Tuning a helical minibinder against an Alcaligenes carboxypeptidase regulatory-like domain-containing protein

A site that mixes greasy side chains, charged groups and exposed loop backbone poses an awkward chemical problem: a binder must cover the nonpolar parts while compensating each polar group it takes away from water. This carboxypeptidase regulatory-like domain-containing protein from Alcaligenes presented such a surface to a 94-residue helical minibinder.

Target sequence: MSPRLSLIGIAMSLALLSSPMVHSQELPPSQYYGSTEYISGGIGSDEAQLFRMVRSTFPLSVNFSANQGERVGYISDVQLVIRSSTDQTVLNSLIDGPYCLIRLTPGNYKVFATYQGQTQERQTTIVEGQPRELNFTWK

Starting binder: DEEEEKEIREKHFLKVFERFKRRMISKLRELLEILEKEGNLEKGKELIEILLNDLELFKKLVERQGGKNKKEQMKILNEFTKILEETLEEVEKQ

Folding the sequences together gives this model.
């Protein structure tokens, strides 16, 4: 006859019946700052792997981590600011995860990342067909 | 104008939260298969620990980004945490 489900199995079954499935193969929805498209996320190992697999399809990808004692851990809540060579802000957003993929036109950019009040600056050049990756780590 | 921007950000974060919630439910299905069909307690324990860490990270996002939805969103995340902690206790008894 049918076996009894454990209390944990019953709770999981009810949750599964009440919610639609989401495949981990889809990126989170795009956001825009003016005309600048960006995608942020990567919380959870499967979504982080997805970002790592697809980041070369974007002109710029950034990732954020911090030392947590013996290990470097991925973080979120980084304020990301990108300015053009004419010092115009093309992105200014609080990022919803350790990864951010940004669509930028070719050119020179300054990238500022602030985590818990500590700002790091990088400069990068975006060239068509040559994706760039910037890794920010706070100690 | 500032209120309009806040509403836009909260609306976006609602989508981010709903996506995370659905992914957690999918991960709970995966955990159930590992523990019940495969009987692989070590693999199940590893997944539980990963998911608890993911939840702790996402709770920090809800604290900062949840706005008027923070209390309800946190309640849901705490329910996932409770399920996983209770499951971990059962696995460790084996």
């Amino acid at each position: 006859m049918s076996p009894r489900l454990s209390l944990i199995g019953i709770a999981m079954s009810l949750a599964l019946l009440s919610s639609p499935m989401v495949h981990s193969q889809e990126l989170p929805p795009s956001q825009y700052y003016g005309s600048t498209e960006y995608i942020s996320g990567g919380i959870g190992s499967d979504e982080a792997q997805l970002f790592r697999m697809v980041r070369s399809t974007f002109p710029l990808s950034v990732n954020f981590s911090a030392n947590q004692g013996e290990r470097v851990g991925y973080i979120s809540d980084v304020q990301l600011v990108i300015r053009s060579s004419t010092d115009q802000t093309v992105l200014n957003s609080l990022i919803d995860g350790p990864y951010c993929l940004i669509r930028l036109t070719p050119g020179n950019y300054k990238v500022f990342a602030t985590y818990q009040g500590q700002t790091q600056e990088r400069q990068t050049t975006i060239v068509e067909g040559q994706p760039r990756e910037l890794n920010f780590t706070w100690k | 104008d500032e209120e309009e921007e806040k509403e836009i950000r909260e609306k976006h974060f609602l989508k981010v939260f709903e996506r995370f919630k659905r992914r957690m439910i999918s991960k709970l299905r995966e955990l159930l298969e590992i523990l019940e069909k495969e009987g692989n307690l070590e693999k199940g324990k590893e997944l539980i620990e990963i998911l608890l860490n993911d939840l702790e990270l996402f709770k920090k996002l809800v604290e900062r980004q949840g706005g008027k939805n923070k209390k309800e969103q946190m309640k849901i995340l705490n329910e996932f945490t409770k399920i996983l902690e209770e499951t971990l206790e059962e696995v460790e008894k084996q």

All structures and mutation effects here came from computational predictions of the interface, and none was measured. Each variant was built on and compared with the baseline, meaning the best design up to that point. Mutations always refer to the binder.

H12D, in helix 1, was predicted to diminish binding. It replaced an imidazole ring with a shorter, negatively charged side chain. Neither the start nor the variant could be placed reliably on the target, so no particular contact could be blamed.

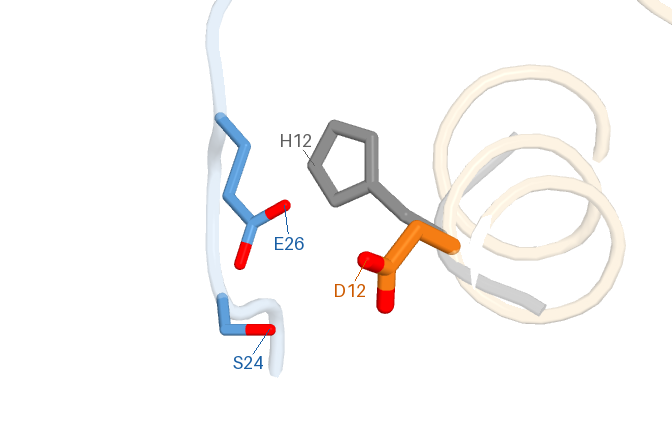
H12D is shown near target Ser24 and Glu26, with the old binder laid onto the new pose, the old side chain gray, the new one orange and target residues blue. Only one of the repeated predictions is pictured each time, with dashes for its possible hydrogen bonds; the discussion ignores those that don't recur across predictions.

R19K, also in helix 1, was expected to reduce affinity. Lysine kept the charge but gave up arginine's broad hydrogen-bonding group. With the docking still uncertain, it was unclear whether that was the cause.

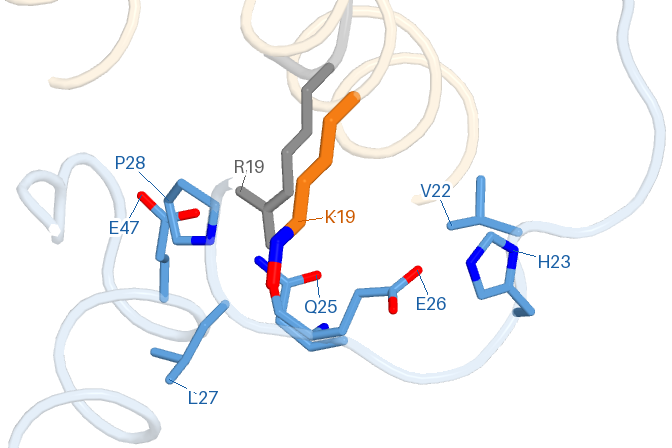
R19K is shown with target Val22, Glu26, Pro28 and Glu47.

I83M, in helix 3, left predicted binding about the same. Trading a branched hydrophobic side chain for a flexible one did not settle the pose, and the start remained the baseline.

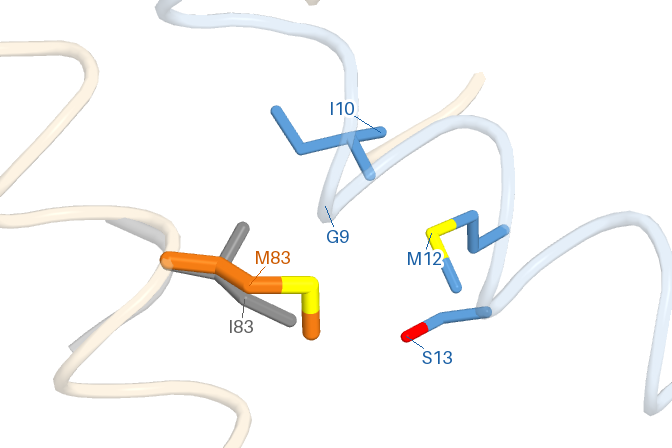
I83M appears beside target Gly9, Ile10, Met12 and Ser13.

With D54L, in helix 2, affinity was expected to fall. Leucine removed a charge and all side-chain hydrogen bonding, but neither model was dependable enough to show what had been lost.

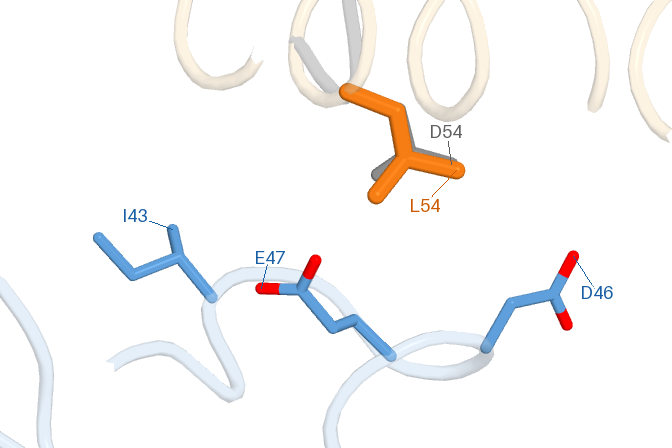
D54L is shown near target Ile43, Asp46 and Glu47, with the old binder overlaid on the new pose.

R22G was predicted to boost binding greatly and became the baseline. The binder now adopted a well-defined pose, in which Gly22 of helix 1 only grazed target Val22. Since glycine has no side chain to contribute and usually costs helix stability, the likely benefit was clearance: arginine may have kept the helix from settling against this target loop.

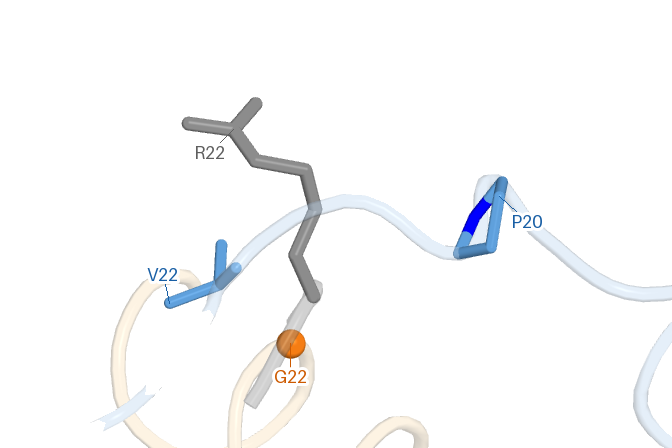
R22G appears with target Pro20 and Val22.

F80I, in helix 3, was expected to enhance affinity and was carried forward. Neither residue touched the target consistently, and binder Arg64 lost its salt bridge to target Asp77. The contacts therefore did not explain the gain.

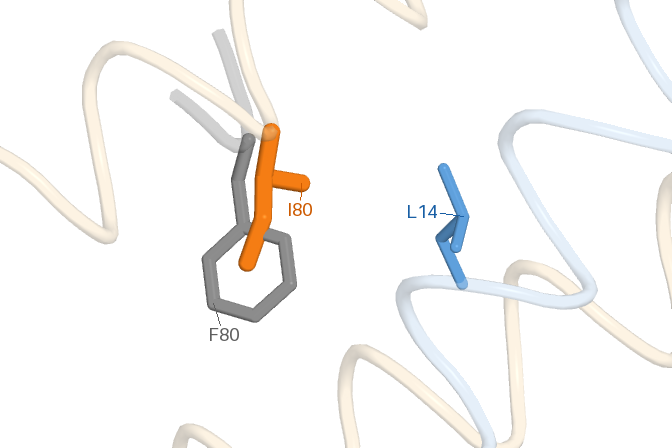
F80I is shown with target Leu14.

E36I sharply diminished predicted binding. Glu36, in helix 1, had only brushed target Leu5 and Gly9, and isoleucine made no lasting contact. Yet the pose shifted, separating binder Arg9 from target Leu94 and binder Arg19 from target Pro28, and breaking the hydrogen bond from binder His12 to the target's Ser76 backbone. The damage seemed to come from that rearrangement, although its trigger was unclear.

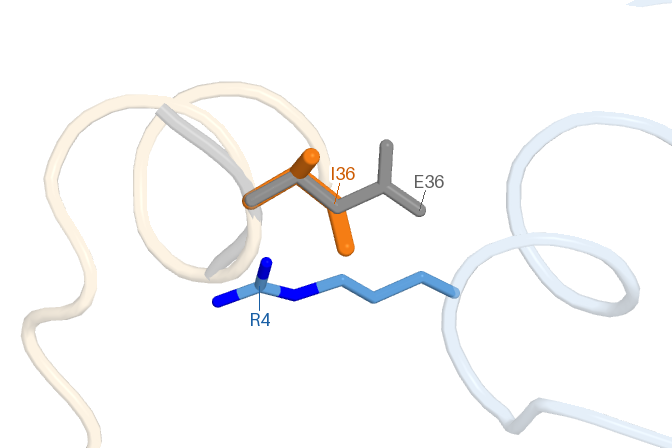
E36I is shown near target Arg4, with the old binder superimposed on the new pose.

L35F made no appreciable difference to expected affinity and was not kept. The larger ring reached from helix 1 to target Leu7, where leucine had had no regular partner, but the extra packing apparently added little.

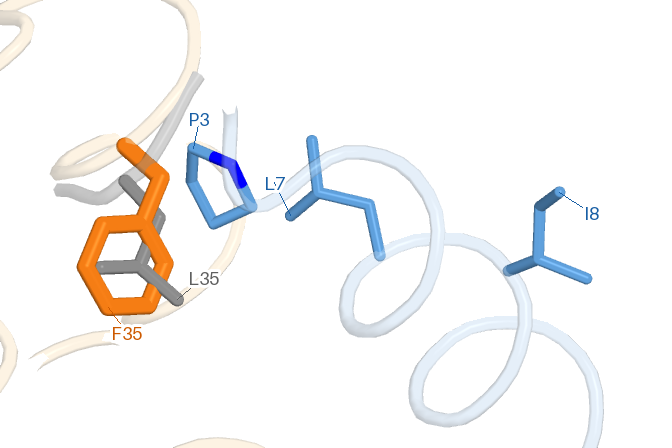
L35F appears with target Pro3, Leu7 and Ile8.

E90D was expected to reduce affinity severely. Glu90, in helix 3, had rested against target Arg4, whereas aspartate met target Met1 and hydrogen-bonded to Ser6 in an altered pose. Binder Ile25 and Leu28 picked up contacts with target Leu14, but Leu28 left target Met12, binder Arg29 left target Leu16, and the binder's His12 lost its bond to target Ser76. Because the charge was unchanged, glutamate's extra reach was probably what mattered.

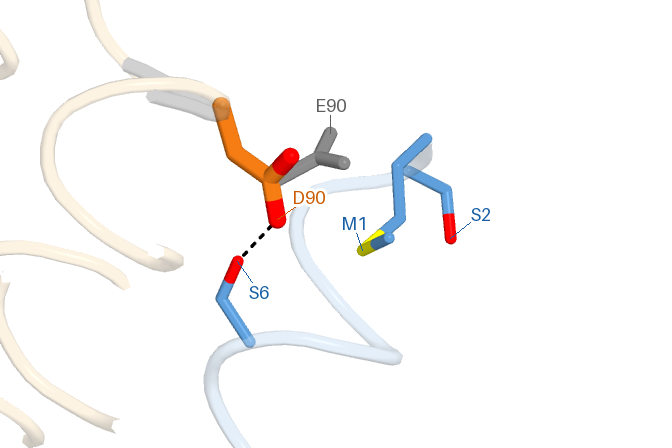
E90D is shown with target Met1, Ser2 and Ser6, the old binder laid onto the new pose.

For R29W, the prediction was greatly diminished binding. Arg29, in helix 1, had lain against target Leu16, while tryptophan sat on target Ala11 and the binder moved. Binder Arg9 and His12 both left target Leu94, with His12 also abandoning Ser76 and ending up against target Pro29 and Gln31. The rigid indole may have been too bulky for a space that flexible arginine could occupy.

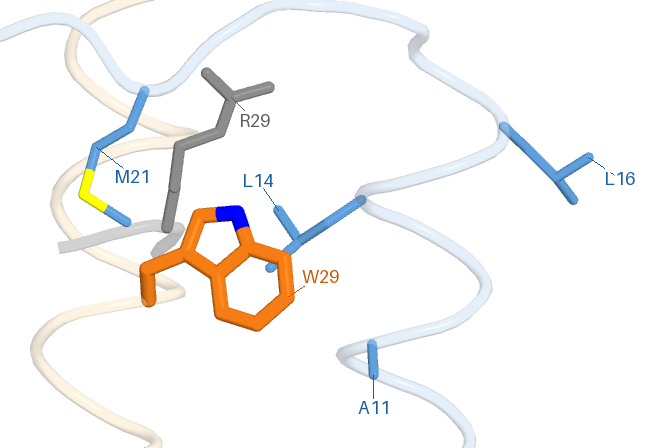
R29W appears among target Ala11, Leu14, Leu16 and Met21.

L61N, in helix 2, was predicted to boost binding and joined R22G+F80I in the baseline. Leucine had simply leaned on target Tyr74 and Ser76. Asparagine nestled against Gly73 and Tyr74 and formed hydrogen bonds to the Tyr74 backbone and to Ser76. Binder Phe58 also gained contact with target Tyr74, as did binder Lys60 with target Val72. An amide of similar size to leucine plausibly suited this loop because it could satisfy polar groups that leucine merely covered.

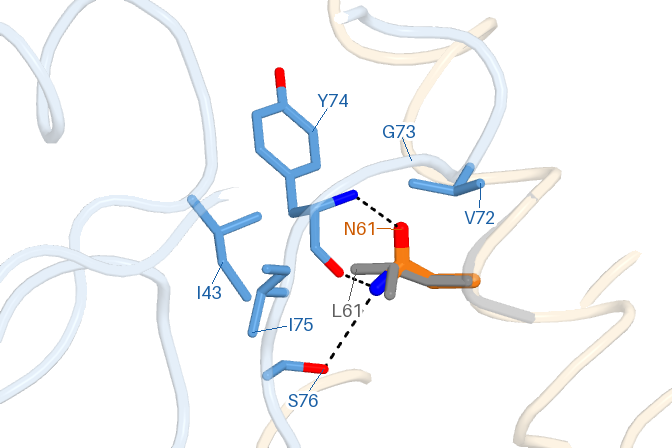
L61N is shown with target Ile43 and the stretch from Val72 to Ser76.

R23Q reduced expected affinity. Arg23, in helix 1, had touched target Val22 and formed salt bridges with Asp46 and Glu47. Glutamine hydrogen-bonded to Glu47 and the target's Ile43 backbone, but neutral bonds were apparently a poor substitute for a positive charge beside two acids. Binder Lys27 also lost its packing against Asp46, and the recently gained Phe58 and Lys60 contacts disappeared.

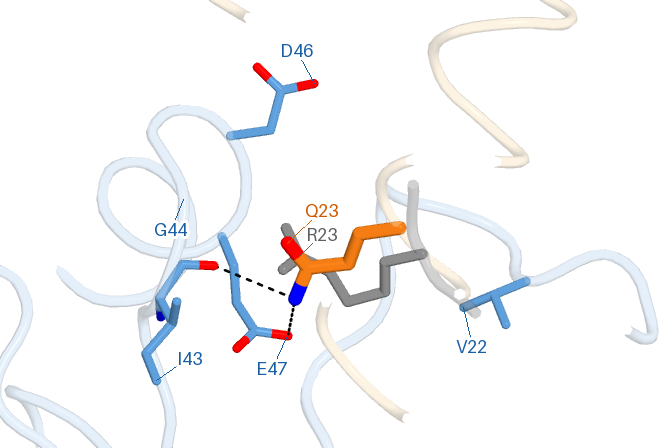
R23Q appears with target Val22, Ile43, Asp46 and Glu47.

L32A was predicted to leave binding essentially unchanged, so the baseline stood. Shortening this helix 1 side chain removed its contact with target Met12, suggesting that this hydrophobic pairing was dispensable.

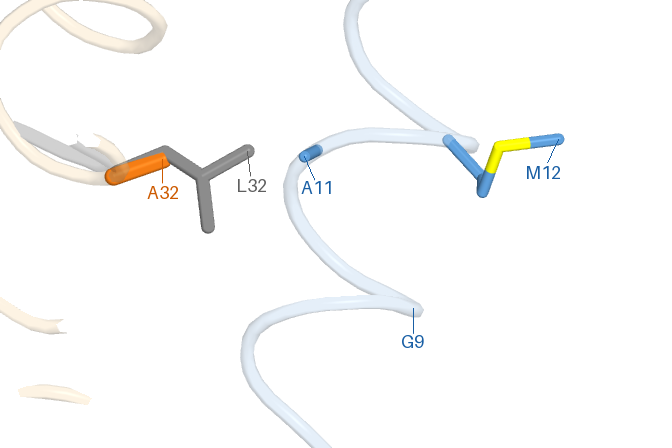
L32A is shown near target Gly9, Ala11 and Met12.

K60E, a charge reversal in helix 2, was roughly neutral for expected affinity and was not adopted. Lysine had stretched along target Arg71, Val72 and Gly73, while glutamate formed a salt bridge with Arg71. New polar contacts appeared elsewhere, including one between binder Lys15 and target Asp96, but binder Phe58 and Asn61 lost packing against target Tyr74 and Gly73, respectively. Gains and losses may have cancelled.

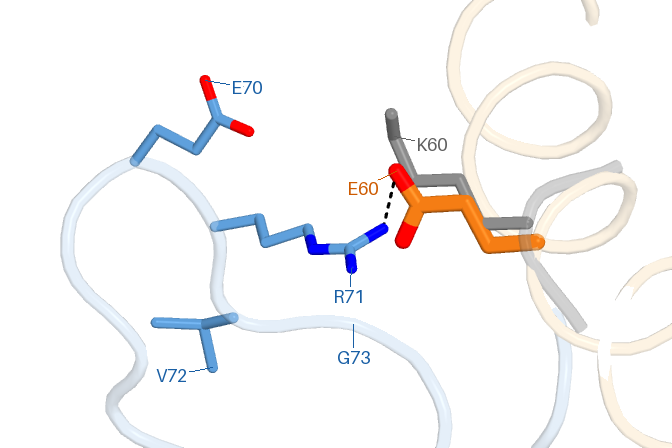
K60E appears alongside target Glu70, Arg71, Val72 and Gly73.

I80F, restoring the original residue, had little effect on predicted binding, and Ile80 stayed. Phenylalanine now reached target Leu17, and binder Leu32 met target Leu7. Isoleucine's earlier advantage did not recur with Asn61 present, so any preference here looked weak or dependent on the surrounding sequence.

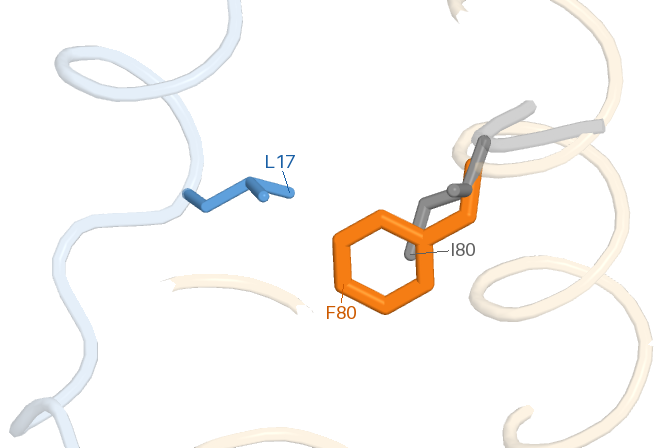
I80F is shown with target Leu17.

After I25V, expected affinity was much as before, and the baseline was retained. Both branched side chains reached from helix 1 to target Leu16, so the smaller one seemed sufficient.

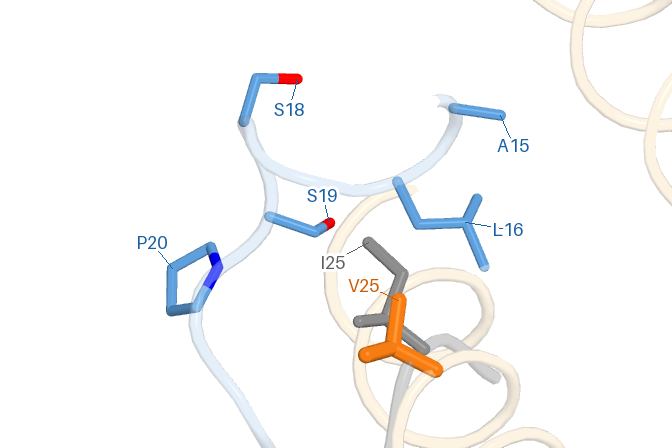
I25V appears with target Ala15, Leu16, Ser19 and Pro20.

R29S neither boosted nor diminished predicted binding noticeably and was set aside. Serine gave up arginine's packing against target Leu16 and Pro20 and only skimmed Leu14 and Met21, while binder Lys21 gained a hydrogen bond to target Ser19. Together with R29W, this suggested that avoiding a bulky ring mattered more here than keeping arginine's charge or contacts.

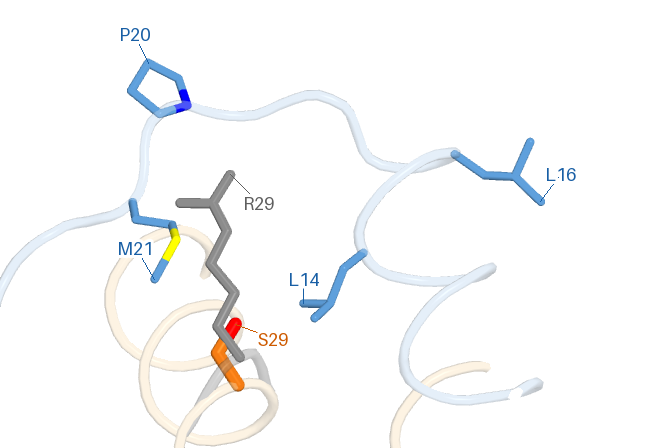
R29S is shown among target Leu14, Leu16, Pro20 and Met21.

D54T was expected to reduce affinity drastically. Asp54 had fitted against target Gly44 and Ser45, hydrogen-bonding to the backbone and side chain of Ser45 and to Tyr74. Threonine instead touched target Asp77 in a displaced pose, and binder Arg9 and His12 lost their hold on target Leu94. A carboxylate can accept several hydrogen bonds at once, a role threonine probably could not fill. The earlier D54L result was consistent with that reading.

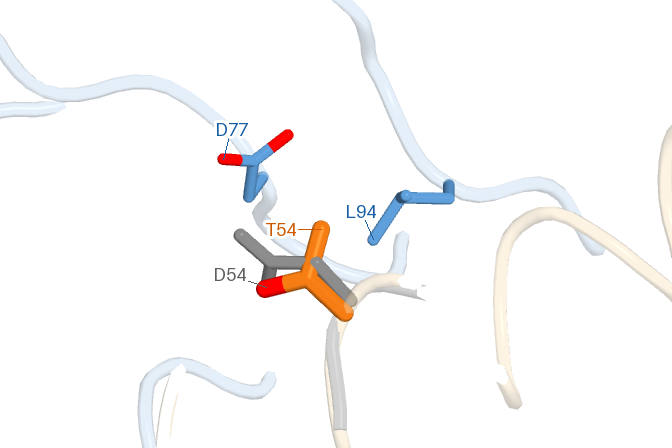
D54T is shown near target Asp77 and Leu94, with the old binder overlaid on the new pose.

The best design overall was R22G+L61N+F80I, which had a confidently modelled interface and was predicted to bind far better than the start.

Its sequence: DEEEEKEIREKHFLKVFERFKGRMISKLRELLEILEKEGNLEKGKELIEILLNDLELFKKNVERQGGKNKKEQMKILNEITKILEETLEEVEKQ

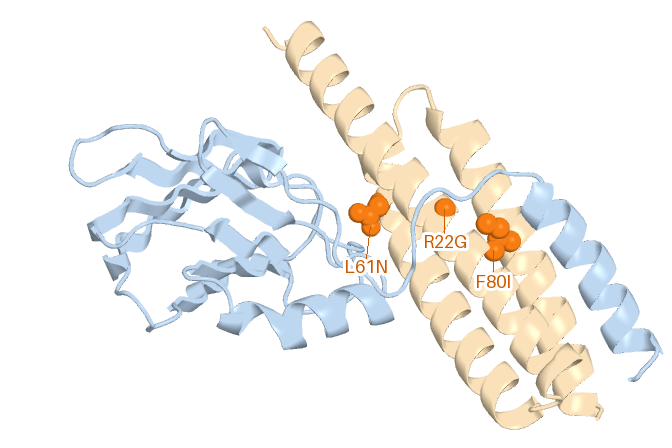
The whole final complex is shown with the target pale blue, the binder pale orange and the side chains that differ from the start as orange spheres.

The predictions favored a binder that matched this target's polar groups closely. On helix 2, that meant aspartate at position 54 to link target Ser45 and Tyr74, and asparagine at 61 to bond with target Tyr74 and Ser76, with binder Leu57 and Phe58 packing alongside. On helix 1, it meant glycine rather than arginine at 22, and arginine at 23 facing target Asp46 and Glu47. Binder His12 and Arg19 were also preferred to their tested replacements. In the final model, His12 bonded to the target's Ser76 backbone and Arg19 paired with Glu47. On helix 3, the predictions favored full-length glutamate at 90, opposite target Arg4.

Binder positions 25, 32, 35 and 60 tolerated the changes tried, and extra hydrophobic contact alone brought no dependable gain in predicted affinity. The changes to avoid, by these predictions, were removing the carboxylate at 54, neutralizing 23, shortening 90, putting a bulky aromatic at 29, and swapping the glutamate at 36 for a branched hydrophobic residue.